The target is a nucleic acid binding transcriptional terminator from Helicobacter.

Target sequence: MKKEKSVIVRFYSAKSIRMCITCKNRFLQSKLIRFKAGETKLSPYNGIGRSFYICNECLIKPKTVNHIKKYIKHNEDIKEQLKEITQIWQVSKK

Starting nanobody, numbered sequentially along its chain: QVQLQESGGGLVQAGGSLRLSCAASGSNIRNGFMGWYRQAPGKQREFVAISYDGGARYAGSVKGRFTISRDNAKNTVYLQMNSLEPEDTAVYYCNVWDNGDKYWGQGTQVTVSA

Co-folded model of the target and the binder:
């Protein structure tokens, strides 16, 4: 049972191509983790406002923290915040 | 301030079904991560499922048996649990992310008897 049909109007964004902020490679949006931009803490995207994307391989790269700093206003604990989100994403399956 | 109220737990025989609910109130909740974790006696809390803007993800041990859904108008997330097994016995916790902060419910007990 799938919930893709409950978001059919948003179906176009699921087929969109986006760029990982770290490696700059292009991926289907569904292959990327989406984060909310402009906040004081790193957070998963919540459906509102600007966002940025990171691919699975770049989540664990040390340099990714530096790229995230361009999108987050207060970045004291980006490394720990990214680790937590990465753990959820990598242990979960569609 | 976000408050989470879980319901729907209980005792069920193996093979049965339960539906958990988690209603969020207080602050405005967005379409971020809302989900479920569980903790069995003597074990660490483990991930079960999340709903997010764009879909849902599941732990491998529950995929195909559990379905997460969300009603944004009611700020509520649901967990439909089918084909329950004794190994699913745990306290189930609702979890919500709001602008980088994480909130937890008090938990609801699910007990699956053989």
């Amino acid at each position: 049972m799938k919930k893709e049909k409950s978001v059919i109007v948003r179906f176009y964004s699921a087929k969109s191509i986006r760029m990982c902020i770290t490696c700059k490679n292009r991926f289907l949006q569904s292959k990327l983790i989406r984060f909310k931009a402009g906040e004081t803490k790193l957070s998963p995207y919540n459906g509102i406002g600007r966002s940025f994307y990171i691919c699975n391989e770049c989540l664990i790269k040390p340099k990714t923290v530096n790229h995230i700093k361009k999108y987050i206003k207060h970045n004291e604990d980006i490394k720990e915040q990214l680790k937590e989100i990465t753990q959820i994403w990598q242990v979960s399956k569609k | 301030q976000v408050q989470l109220q879980e319901s729907g737990g209980g005792l069920v025989q193996a093979g049965g079904s339960l539906r958990l609910s988690c209603a969020a109130s207080g602050s405005n909740i967005r379409n971020g991560f809302m989900g479920w974790y569980r903790q069995a006696p003597g074990k660490q809390r483990e991930f079960v499922a999340i709903s997010y803007d764009g879909g849902a993800r599941y732990a491998g041990s529950v995929k195909g048996r559990f379905t997460i859904s969300r009603d944004n108008a009611k700020n509520t997330v649901y967990l439909q649990m089918n084909s329950l097994e004794p190994e699913d016995t745990a306290v189930y916790y609702c979890n919500v992310w709001d602008n980088g902060d994480k909130y937890w419910g008090q938990g609801t007990q699910v007990t699956v008897s053989a």

All structures and binding effects described here are computed predictions, and none has been measured.

## Trial 1

The binder's Asp53 (CDR2) grazes target Tyr45, and its Asn99 (CDR3) grazes target Glu39, Lys41, Ser43 and Asn46. What verdict would you give asparagine in place of Asp53 together with aspartate in place of Asn99?

Favourable: predicted binding goes up, and both swaps enter the running best. The pose shifts, with Asn53 hydrogen-bonding to the backbone of target Leu32 and Arg34 while Asp99 remains peripheral. Those bonds may help, but this trial cannot separate the swaps.

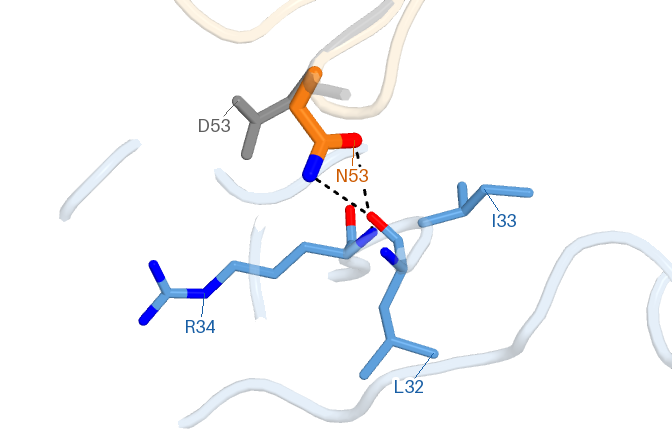
Asparagine (orange) in place of Asp53 (gray, overlaid on the new pose), with target Leu32, Ile33 and Arg34 (blue). In every panel, a dashed line is a polar contact in that particular model; the text counts only contacts that most of the models share.

## Trial 2

The binder's Gly54, in CDR2, brushes target Ser30 and Leu32. Is binding better with threonine in place of Gly54, or not?

It is predicted to be much worse, and no reliable pose emerges. The loop may need glycine's flexibility or small size.

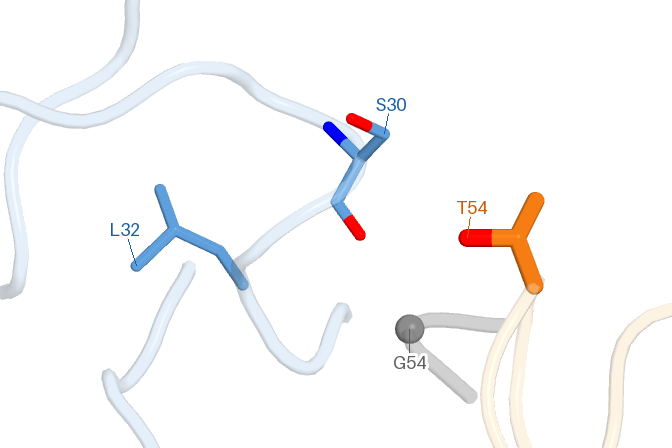
Threonine in place of Gly54, overlaid on the earlier pose, with target Ser30 and Leu32.

## Trial 3

The binder's Asp101, in CDR3, forms a salt bridge with target Lys41. Would you estimate that alanine in place of Asp101 strengthens, weakens or preserves binding?

It strengthens binding greatly, by this prediction, and joins the running best. Ala101 makes no lasting contact, but binder Asn53 now packs against target Ile33 and Arg34, and binder Phe47 against target Ser92. Perhaps the salt bridge held the binder in a poorer fit.

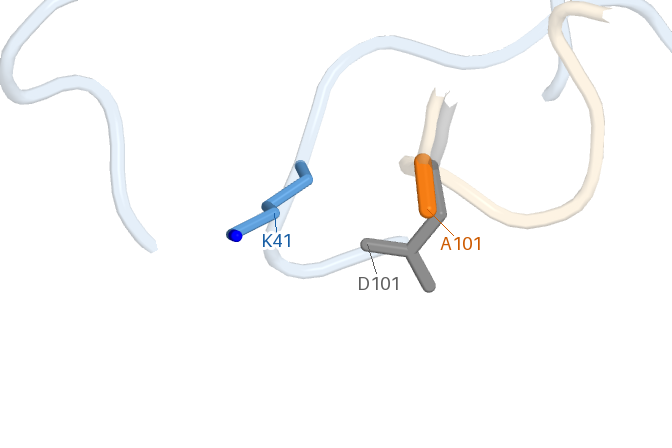
Alanine in place of Asp101, with target Lys41.

## Trial 4

The binder's Phe33 (CDR1) rests against target Ile33, Phe35, Pro44 and Ile85, while its Gly100 (CDR3) makes a backbone hydrogen bond to target Ser43. Does glutamate in place of Phe33, with tryptophan in place of Gly100, weaken or strengthen the grip?

The pair sharply weakens the predicted grip, leaving the pose uncertain. A charge in a hydrophobic patch, crowding at position 100, or both could be responsible.

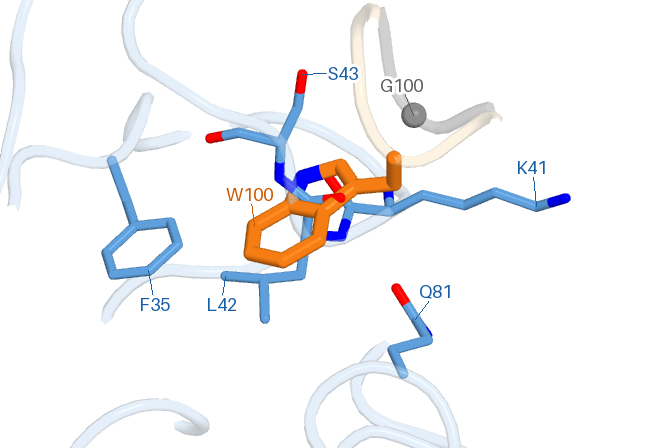
Tryptophan in place of Gly100, overlaid on the earlier pose, with target Phe35, Lys41, Leu42, Ser43 and Gln81.

## Trial 5

The binder's Arg57, in CDR2, lies along target Trp89, Ser92 and Lys93, hydrogen-bonding to the first two, with the like charge of target Lys94 nearby. What is the binding outcome of tyrosine in place of Arg57?

A large predicted reduction, with no dependable pose. Arginine's reach and multiple hydrogen-bond donors apparently outweigh any repulsion.

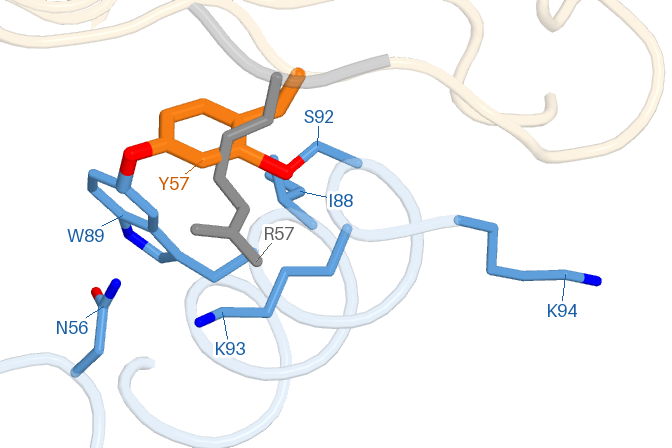
Tyrosine in place of Arg57, with target Trp89, Ser92, Lys93 and Lys94.

## Trial 6

The binder's Trp97, in CDR3, contacts target Phe35, Leu42, Ser43, Pro44 and Ile85, and hydrogen-bonds to that leucine's backbone. With isoleucine in place of Trp97, the variant and the running best bind about equally: true or false?

False: the variant is predicted to bind far worse and cannot be placed with confidence. Isoleucine probably underfills the site, and its side chain offers no hydrogen bond.

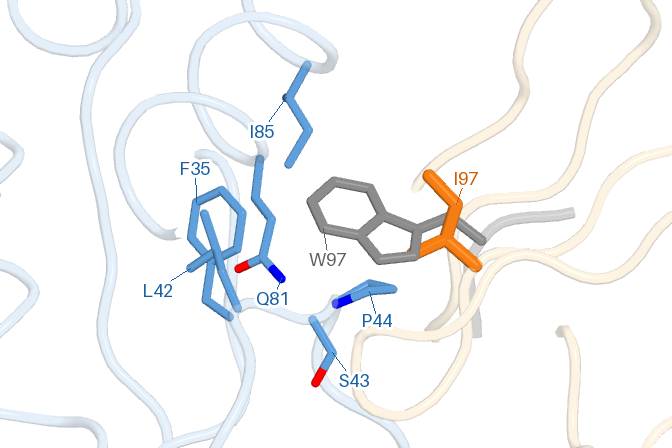
Isoleucine in place of Trp97, with target Phe35, Leu42, Pro44 and Ile85.

## Trial 7

The binder's Phe33 covers target Ile33, Phe35, Pro44 and Ile85, and its Asn53 bonds to the backbone of target Leu32 and Arg34. What is your verdict on isoleucine in place of Phe33 plus glycine in place of Asn53?

Very unfavourable: predicted binding drops steeply, and no convincing pose remains. The pair removes both an aromatic ring and a hydrogen-bonding amide, so either loss could matter.

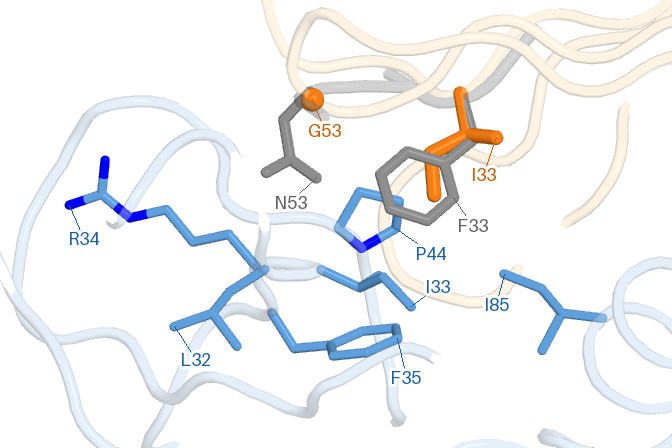
Isoleucine in place of Phe33 and glycine in place of Asn53, overlaid on the earlier pose, with target Leu32 to Phe35, Pro44 and Ile85.

## Trial 8

The binder's Phe33 sits on that same hydrophobic patch. Is binding better with leucine in place of Phe33 alone?

No, it is predicted to be far worse. The pose moves, and Leu33 touches target Pro44 and Asn46 but misses target Ile33, Phe35 and Ile85. Hydrophobicity alone seems insufficient without the ring's broad face.

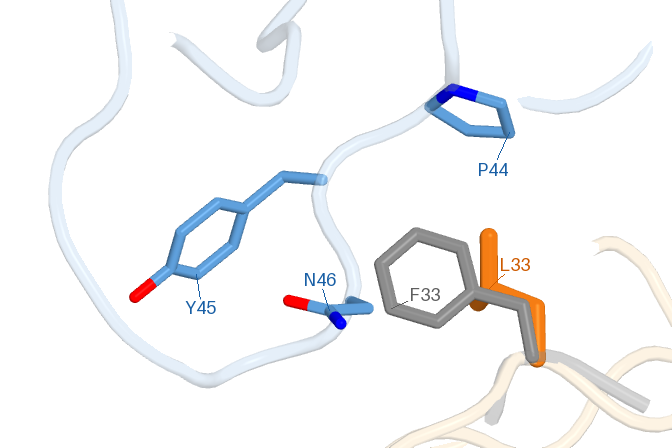
Leucine in place of Phe33, the old binder overlaid on the new pose, with target Pro44, Tyr45 and Asn46.

## Trial 9

The binder's Ala56, in CDR2, only skims target Lys93 and Lys94. Do you expect tyrosine in place of Ala56 to strengthen, weaken or preserve binding?

It weakens binding heavily, by this prediction, and the pose becomes unreliable. Such light contacts do not explain the loss, though a bulky ring might disturb the loop.

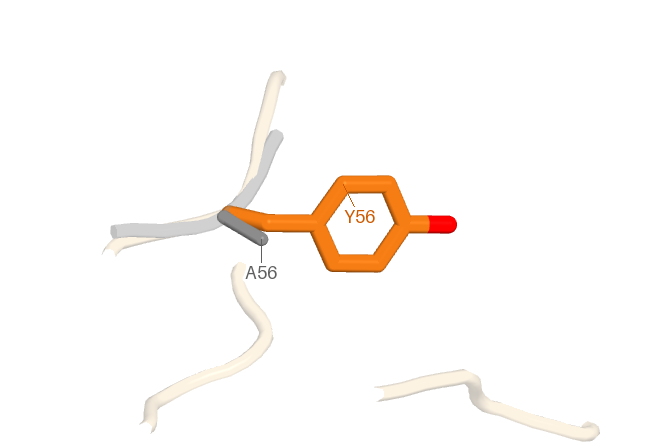
Tyrosine in place of Ala56, overlaid on the earlier pose, with no target residue close enough to draw.

## Trial 10

The binder's Asp98, in CDR3, has only glancing contact with target Ser43. Does valine in place of Asp98 loosen or tighten the grip?

It tightens the predicted grip and is carried into the running best. Val98 touches the same serine just as lightly, so the contacts offer no explanation.

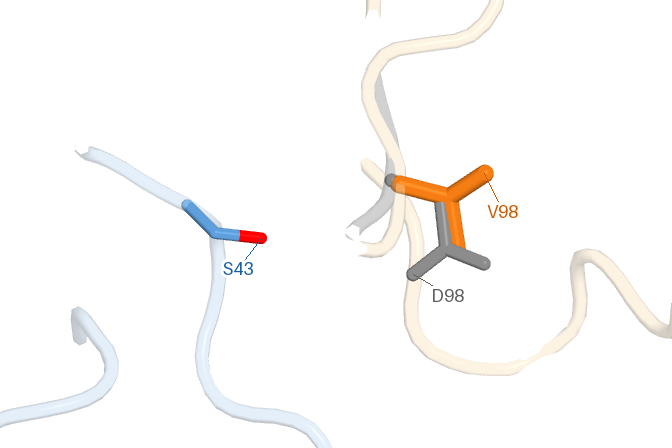
Valine in place of Asp98, with target Ser43.

## Trial 11

In the updated running best, binder Arg57 packs against target Trp89 and Lys93 and hydrogen-bonds to the backbone and side chain of target Ser92. What comes of tyrosine in place of Arg57 now?

Again, a large reduction in predicted binding. Tyr57 keeps only the contact with target Trp89, and binder Phe33, Phe47 and Ile50 each lose a contact. Arginine's bonds to the serine probably steady the wider interface.

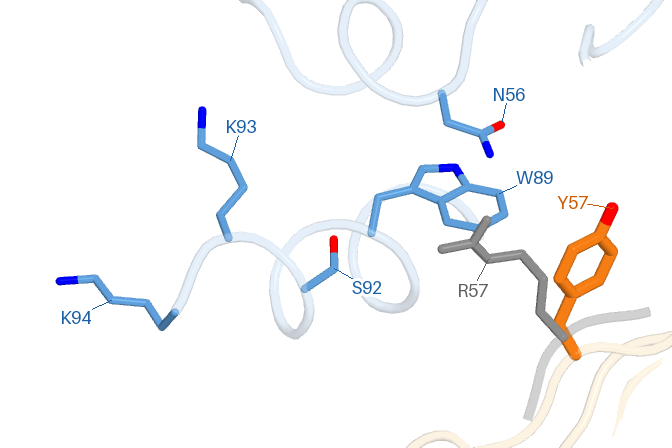
Tyrosine in place of Arg57, with target Asn56, Trp89, Ser92, Lys93 and Lys94.

## Trial 12

The binder's Asp99 now makes a backbone hydrogen bond to target Ser43. Asparagine in place of Asp99 leaves binding about equal: true or false?

True, as predicted here, and the running best keeps Asp99. The backbone bond survives the reversal, which suggests that Asn53 was the useful swap in the first trial.

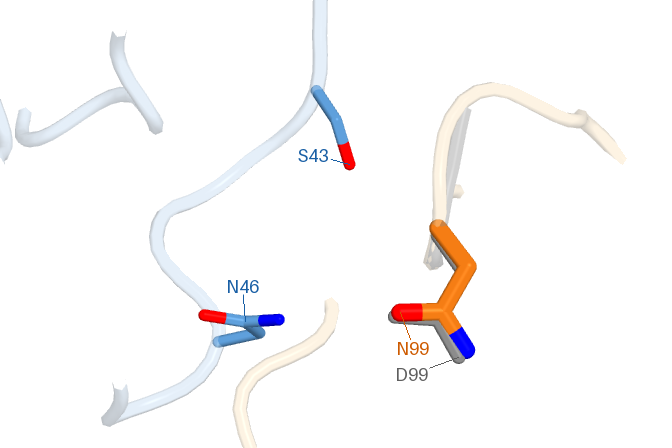
Asparagine in place of Asp99, with target Ser43 and Asn46.

## Trial 13

The binder's Lys102, in CDR3, forms a salt bridge with target Glu84 and bonds to the backbone of target Gln81. How would you judge leucine in place of Lys102?

Strongly unfavourable: predicted binding falls. Leu102 leans on target Glu84 and Ile88, the pose shifts, and binder Phe33 loses target Phe35 and Ile85. The lysine's polar contacts likely help position the binder.

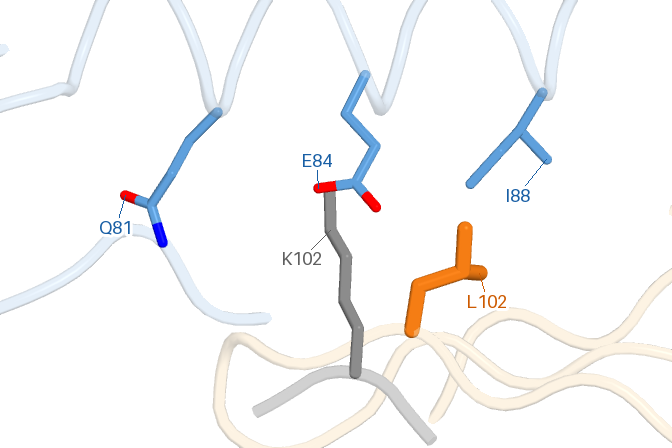
Leucine in place of Lys102, with target Gln81, Glu84 and Ile88.

## Trial 14

The binder's Gly100 bonds through its backbone to target Ser43. Is binding better with serine in place of Gly100, or not?

Predicted binding is essentially unchanged, so Gly100 stays. Ser100 keeps the bond, although neighbouring Asp99 loses its own. There appears to be room for a small side chain.

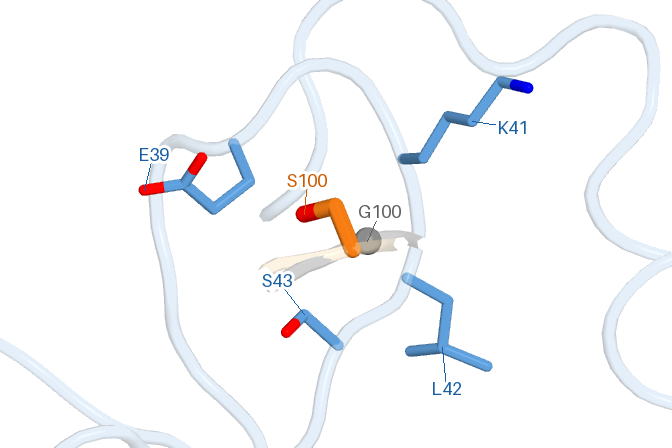
Serine in place of Gly100, with target Glu39, Lys41, Leu42 and Ser43.

## Trial 15

The binder's Asp99 holds target Ser43 by a backbone hydrogen bond. Does serine in place of Asp99 strengthen, weaken or preserve binding?

It preserves binding, by this prediction, and is not adopted. Ser99 makes the same bond, so the backbone seems to matter more here than the side chain.

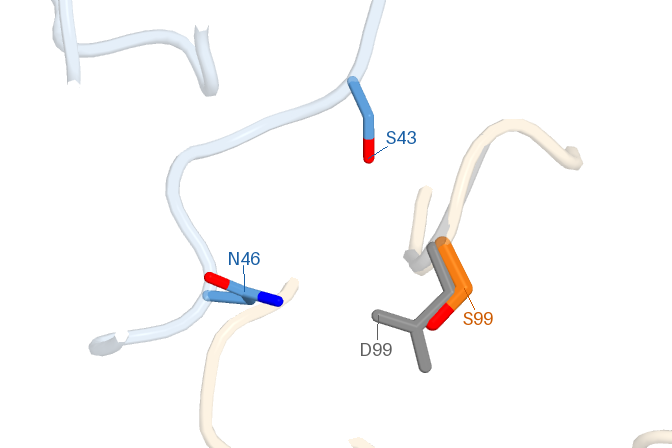
Serine in place of Asp99, with target Ser43 and Asn46.

## Trial 16

The binder's Ala56 sits at the fringe of target Lys93 and Lys94. Does serine in place of Ala56 weaken or strengthen the grip?

Neither: the predicted grip is about the same, and Ala56 remains. Contact is still faint. Set beside the tyrosine result, this suggests that small size is what counts.

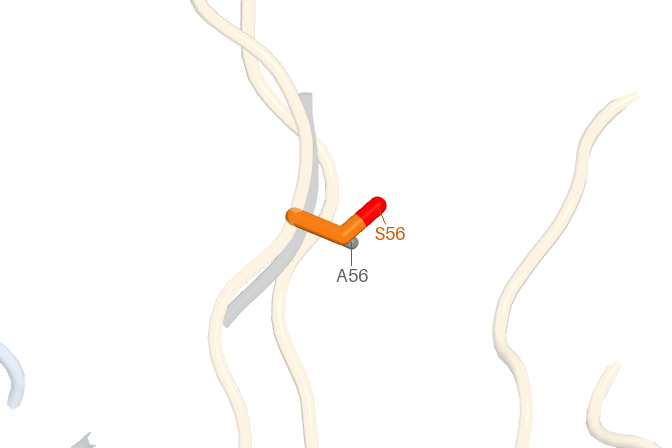
Serine in place of Ala56, with no target residue close enough to draw.

## Trial 17

The binder's Ala59, in CDR2, just reaches target Val91. What is the outcome of threonine in place of Ala59?

No meaningful shift in predicted binding, so the running best stands. Thr59 also only brushes the valine, probably too lightly to matter.

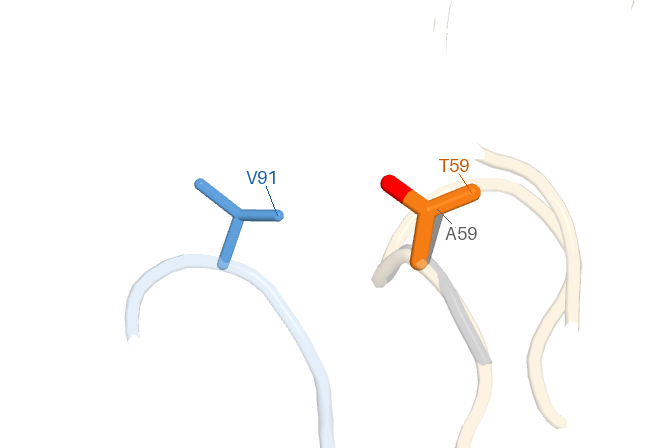
Threonine in place of Ala59, with target Val91.

## What the predictions favor

The best design overall comes from trial 10. It carries Asn53, Val98, Asp99 and Ala101, and is predicted to bind far better than the starting nanobody.

Final sequence: QVQLQESGGGLVQAGGSLRLSCAASGSNIRNGFMGWYRQAPGKQREFVAISYNGGARYAGSVKGRFTISRDNAKNTVYLQMNSLEPEDTAVYYCNVWVDGAKYWGQGTQVTVSA

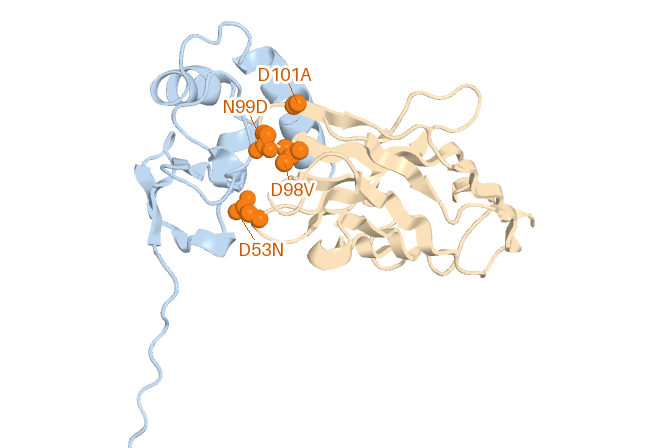
The final complex, with the target pale blue, the binder pale orange and the changed side chains as orange spheres.

The predictions favor two aromatic binder residues, Phe33 and Trp97, over the hydrophobic patch around target Phe35, Pro44 and Ile85. Binder Phe47, Ile50 and Tyr52 extend the packing toward target Ile88 and Trp89, though none was varied.

Around this core, they favor well-placed hydrogen-bond donors: Asn53 for the backbone of target Leu32 and Arg34, Arg57 for target Ser92, and Lys102 for target Gln81 and Glu84. Not every salt bridge helps, since alanine outdoes aspartate at binder position 101, and valine also outdoes it at 98. Modest polar swaps are tolerated at binder positions 56, 59, 99 and 100.

The changes to avoid in the binder, according to these predictions, are smaller aliphatic side chains at 33 or 97, tyrosine at 57, loss of the lysine at 102, and added bulk at 54 or 56.